The target was a DUF892 family protein: MKPMINLNDLMEEQLREIFDGEKRLVKALNEILEKASHPKLRETIMEYKQSCDDNVLRLKQAFNLLFTQKRGERCIVMCAMLEEAGGLMERSMELTVMDAGIITALQHIMHYKMAGYGAISNYATTLGLYEVAGLVHKNLDEEKKVDKELAALAESAVNMQAI

The starting binder was a 124-residue nanobody: EVQLVESGGGLVQPGGSLRLSCAASGRIFSVDRAGWYRQAPGKGRELVAGIRRNGENLGYADSVKGRFTISRDNAKNTLYLQMNSLRPEDTAVYYCAFLAFVISGGRPRAEWYWGQGTLVTVSS

The predicted pose of the binder on its target:
Amino acid sequence: MKPMINLNDLMEEQLREIFDGEKRLVKALNEILEKASHPKLRETIMEYKQSCDDNVLRLKQAFNLLFTQKRGERCIVMCAMLEEAGGLMERSMELTVMDAGIITALQHIMHYKMAGYGAISNYATTLGLYEVAGLVHKNLDEEKKVDKELAALAESAVNMQAI
Amino acid sequence: EVQLVESGGGLVQPGGSLRLSCAASGRIFSVDRAGWYRQAPGKGRELVAGIRRNGENLGYADSVKGRFTISRDNAKNTLYLQMNSLRPEDTAVYYCAFLAFVISGGRPRAEWYWGQGTLVTVSS
């Protein structure tokens, strides 16, 4: 693994990691969708999958602007979060518990990605790479949008304990 | 103002070799990285290879690995692409590109500069 000696090295490594994370997440969302029961949760997961596909496309554009074919770095954090999500789904015995667990897992993932995209956008801006920063910032905005939708759903799901 | 001029394209038989050159002229503050793209008829522009100022290779498209070599001469602000074992599917217009930092009354800003392209035709 190449040592990082400047901000550009950090930005590129973070880009490679989050790119890997996005691709892993897109694959995992198919399984997560199959486990979700609440109609609005299922709709939100389908929207999120499309958003993640679009995020991947914008990251490919960013790599092209940086003239690099070196685009992959194993995202240990996403692997771990998806493993935990899998465990929660395996142990959930009720549909409402399954949905609550899925919401929690997805919110953790979304906030990880928001932190990552925020940092990368800031690195790119500091380096004067404004077109790259703009692409990454759009990914950040998409995460924020879906996170707000999921949070609103989580609030409505709280009423489940009244039954 | 930065201008890039490619040269070295032409007609070549399959299995042949060509060396593309891209000379930069104009006022350049610094060139952070540079690369070669190509556009085959009816297709989008594809990144072939990139290189950093320090000579670090930024990788090659899978379709050209082992056959093409990118290099640069910083003293001459010139970028090269050595193309060996050429195939008909390498036929395309090849563009060089530079990501250069310029200062215009403010903070440094990265600007992308593209050449006009040079045609490479590989046919028997």

The site comprised the target loop F67–R71, the preceding helical residues N64–L66, a second stretch from T126 to E131, and the N-terminal residues K2, N8, D9 and E12. Numbering runs sequentially along each chain, without an antibody scheme, and residues below belong to the binder unless marked as the target's. All structures and effects on binding were computed, not measured in a laboratory. Each variant was compared with the reference, the best design up to that point.

## Variant 1: G35→S, L58→V

G35 in CDR1 grazed target F67. L58 in CDR2 lay against target F67 and T68, and its backbone hydrogen-bonded to target T68 and Q69. Together, the mutations badly hurt predicted binding. The binder shifted, neither new residue kept a steady contact, and R33 lost target L66 and F67. Crowding by serine or the shorter reach of valine may have unseated it.

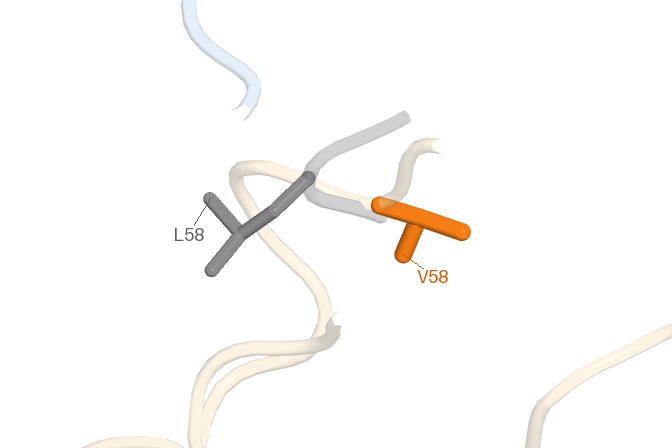
L58→V, with the old binder superposed on the new pose, the old side chain gray and the new orange; target residues, blue elsewhere, are too distant to appear. These views use one predicted model apiece and draw its polar contacts as dashes; the text goes by what most predictions agree on, which may be fewer bonds.

## Variant 2: R52→V, L99→F

R52 in CDR2 sat near the like charge of target K2, and L99 in CDR3 touched target F67. The pair was classed as reducing predicted affinity. In a different pose, V52 met target F67 and F99 met target N8, suggesting that the original fit had been disturbed.

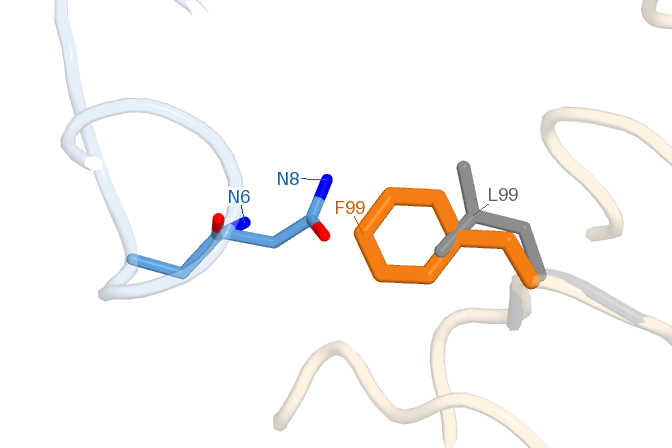
L99→F near target N6 and N8, with the old binder superposed on the new pose.

## Variant 3: G50→P, R52→K, F98→I

G50 in CDR2 and F98 in CDR3 brushed target F67, while R52 lay near target K2. The modelled interaction suffered greatly. No reliable pose emerged, perhaps because proline distorted the backbone where glycine had been.

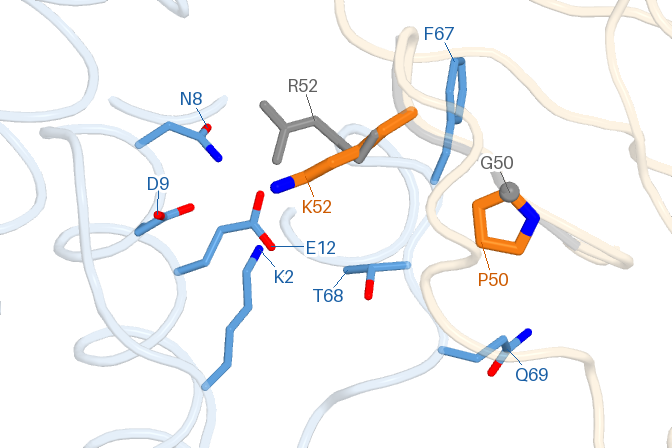
R52→K and G50→P, placed in the reference pose beside target K2, E12 and F67–Q69.

## Variant 4: R52→K, N57→T, W112→Y

R52 neighboured target K2, and the backbone of N57 in CDR2 bonded to target K70. W112 in CDR3 hydrogen-bonded to the backbone of target L65 and contacted target L65, F67, L129 and E131. With these mutations, predicted affinity rose, and this variant became the reference.

K52 and T57 behaved like their predecessors. Y112 kept the hydrogen bond and the contacts with target L65 and F67, P108 gained target L127, and R33 stopped packing against target L66. The smaller aromatic ring may have let CDR3 settle better, although no mutation was tested alone.

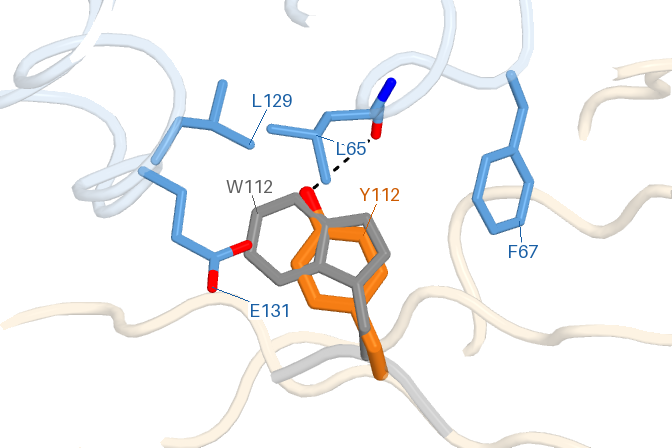
W112→Y among target L65, F67, L129 and E131.

## Variant 5: A34→M, P108→L

A34 in CDR1 scarcely reached target F67, and P108 in CDR3 rested on target L127. In predicted binding, this variant was probably indistinguishable from the reference, which was retained. M34 remained marginal, while L108 kept its contact and added a backbone hydrogen bond to target Y130. Neither that bond nor the separation of K52 from target K2 brought a net gain.

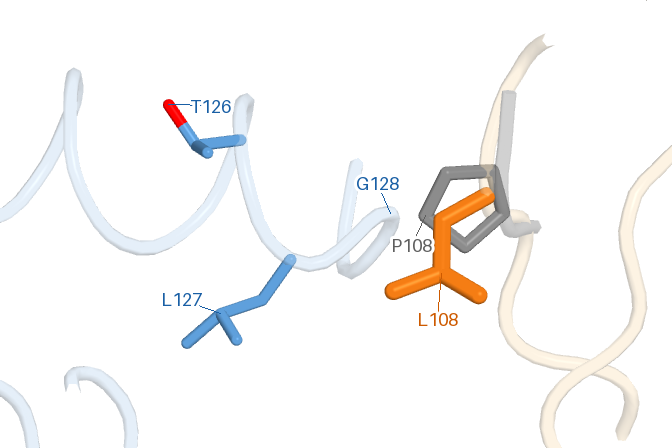
P108→L beside target T126, L127 and G128.

## Variant 6: A34→P, K52→F, F98→I

A34 and F98 lay at the fringe of target F67, and K52 was near target K2. The combination severely weakened computed binding. The binder could not be placed with confidence. Proline, which lacks a backbone hydrogen-bond donor, may have disrupted the fold, but F98→I, shared with variant 3, was also suspect.

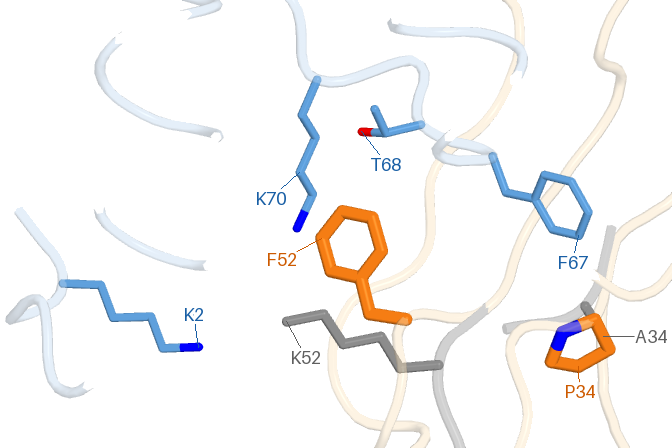
K52→F and A34→P, placed in the reference pose near target K2, F67, T68 and K70.

## Variant 7: G50→K, G59→N, L99→I

G50 skimmed target F67, L99 packed against it, and G59 in CDR2 lightly touched target Q69 and K70. The prediction classed this variant as strongly affinity-reducing. Its pose was uncertain; plausibly, the glycine positions had little room for side chains.

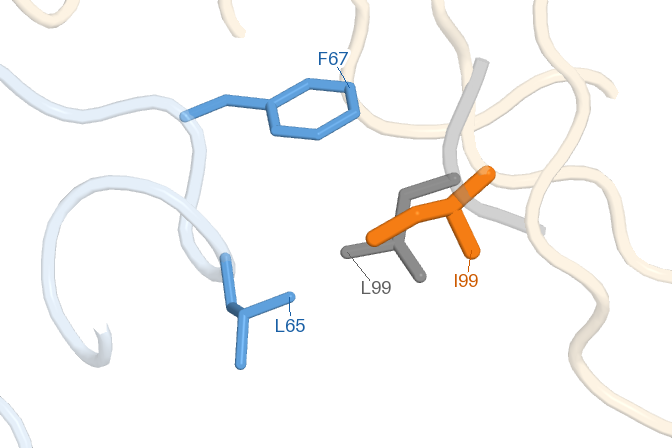
L99→I, placed in the reference pose beside target L65 and F67.

## Variant 8: I28→T, V102→P

Neither I28 in CDR1 nor V102 in CDR3 touched the target consistently. The predicted interaction suffered. The new residues made no steady contact either, and K52 moved away from target K2, so the contacts did not explain the loss.

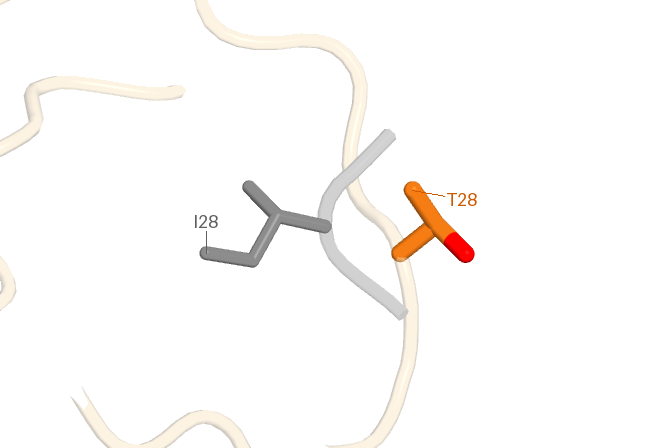
I28→T, with the old binder superposed on the new pose and no target residue near enough to show.

## Variant 9: L58→T, R109→Q

L58 packed against target F67 and T68, and R109 in CDR3 against target Y130. With both replaced, computed affinity fell sharply. T58 hydrogen-bonded along target F67–K70 but no longer packed against the phenylalanine, and Q109 only grazed target L127, G128 and Y130. Polar bonds apparently could not replace the lost packing.

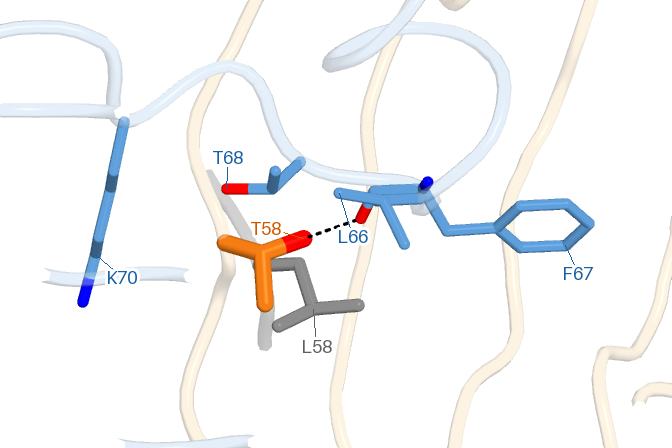
L58→T beside target L66, F67, T68 and K70.

## Variant 10: L58→M, L99→E

Both leucines pressed against target F67. The variant was predicted to bind far more loosely than the reference. No dependable pose was found. Burying a glutamate beside an aromatic ring would probably be costly, though the flexible methionine may have contributed.

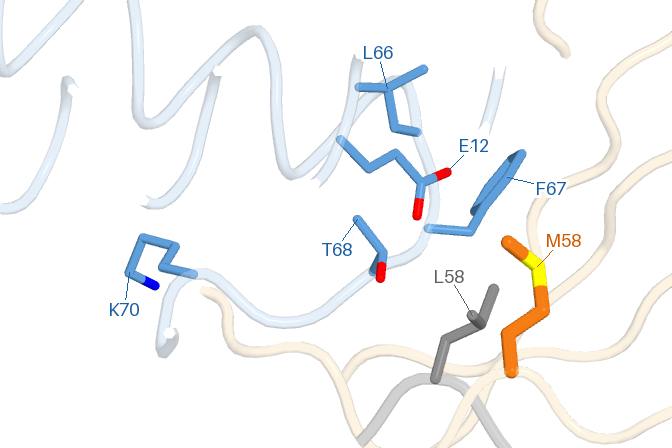
L58→M with target E12, L66, F67, T68 and K70.

## Variant 11: G35→N, L99→F, R107→M

G35 bordered target F67, L99 lay against it, and R107 in CDR3 just reached target Y130. These mutations greatly harmed modelled binding. The pose was unresolved, but two enlarged side chains may have left too little space for target F67.

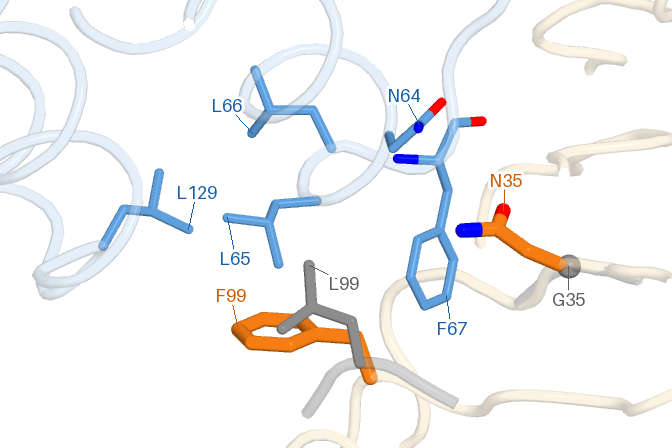
L99→F and G35→N, placed in the reference pose near target N64–F67 and L129.

## Variant 12: L58→D, L99→F

L58 and L99 both offered nonpolar surface to target F67. Their replacement was classed as a large loss of predicted affinity. D58 kept the backbone bonds but lost target F67, whereas F99 touched target F67 and L129. F101 gained target L127, but A110 lost its bond to target G128 and Y112 its packing against target L65. The charge at 58, the bulk at 99, or both probably spoiled the fit.

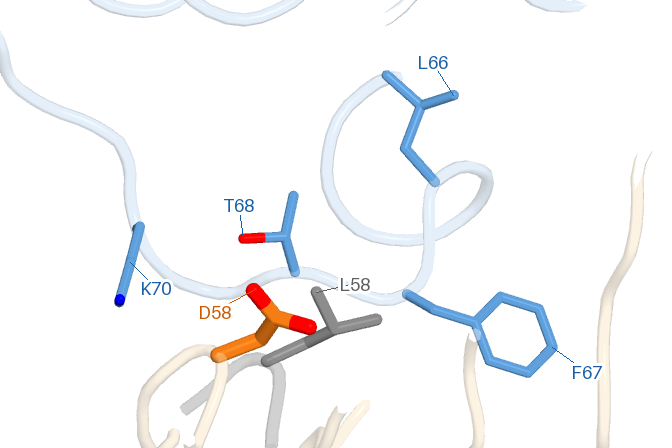
L58→D beside target L66, F67, T68 and K70.

## Variant 13: S30→N, A34→M

In CDR1, S30 had no lasting target contact and A34 only brushed target F67. The predicted interaction benefited, and this variant became the reference. Contacts were essentially unchanged and offered no explanation. A34→M had also appeared in the neutral variant 5, with a different partner, so neither mutation could be credited alone.

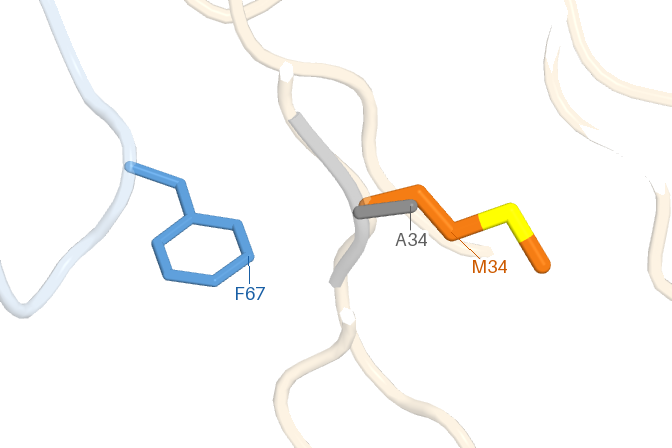
A34→M near target F67.

## Variant 14: I103→L, P108→L, R109→H

In CDR3, I103 made no steady contact, P108 touched target L127, and R109 touched target Y130. With these mutations, expected affinity fell. L103 stayed clear, L108 and H109 kept the earlier contacts, and L108 again added a backbone bond to target Y130, leaving the cause unclear.

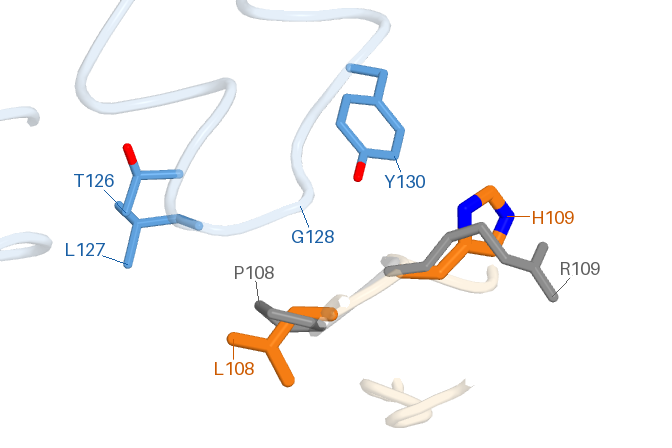
P108→L and R109→H beside target T126–G128 and Y130.

## Variant 15: R33→M, T57→D

R33 in CDR1 formed a salt bridge with target E12, hydrogen-bonded to target N8 and the backbone of target L66, and touched target F67. The T57 backbone bonded to target K70. The prediction marked this variant as probably looser than the reference.

M33 made only nonpolar contacts, with target L66 and F67, while D57 kept the backbone bond. D32 now bonded to target N8 and K52 paired with target D9 and E12, but P108 lost target L127 and A110 its bond to target G128. The new polar contacts apparently fell short of compensating.

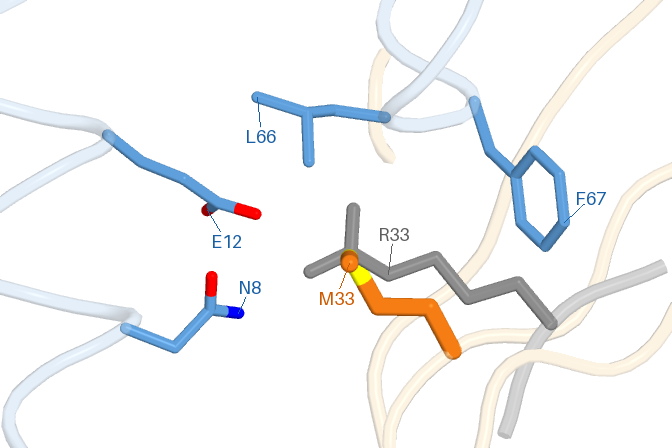
R33→M among target N8, E12, L66 and F67.

## Variant 16: L58→H, Y112→T

L58 ran along target F67–K70, and Y112 held target L65 and F67. Changing both severely hurt predicted binding. H58 hardly reached target F67 and T68, T112 retained only target F67, and P108 lost target L127. Threonine was probably too short to supply the tyrosine's hydrogen bond, and histidine a poor match for leucine's shape.

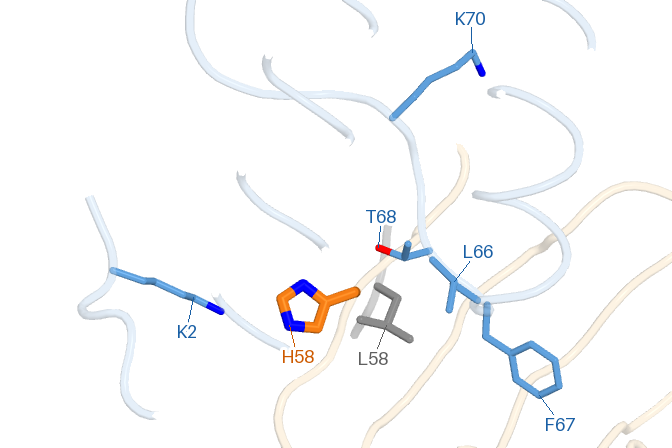
L58→H with target K2, L66, F67, T68 and K70.

## The final design

Variant 13 was the best overall, carrying S30→N, A34→M, R52→K, N57→T and W112→Y. It had a confidently modelled interface and was predicted to bind far better than the starting nanobody.

Its sequence was: EVQLVESGGGLVQPGGSLRLSCAASGRIFNVDRMGWYRQAPGKGRELVAGIKRNGETLGYADSVKGRFTISRDNAKNTLYLQMNSLRPEDTAVYYCAFLAFVISGGRPRAEYYWGQGTLVTVSS

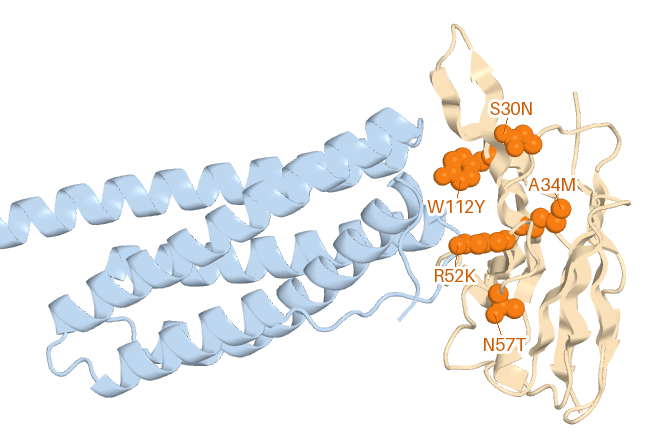
The final complex, with the target pale blue, the binder pale orange and the mutated side chains as orange spheres.

The predictions favoured a binder that surrounded target F67 with R33, Y37, L47, L58, A97, L99 and Y112. Beside this pocket, the backbone at 57 and 58 bonded along target T68–K70, E56 paired with target K2 and K70, and CDR3 residues 101 and 108–110 covered target L127–Y130.

The preferred side chains were leucine at 58 and 99 for nonpolar packing, arginine at 33 to reach target N8 and E12, and an aromatic hydrogen-bond donor at 112, tyrosine in the best design. Every variant that replaced either leucine or R109, enlarged G35 or G50, or introduced a proline was predicted to bind less well. Because those mutations always came with others, they are best read as changes to avoid first rather than as individually established causes. Overall, the predictions favoured keeping the close fit around target F67 over adding hydrogen bonds or salt bridges.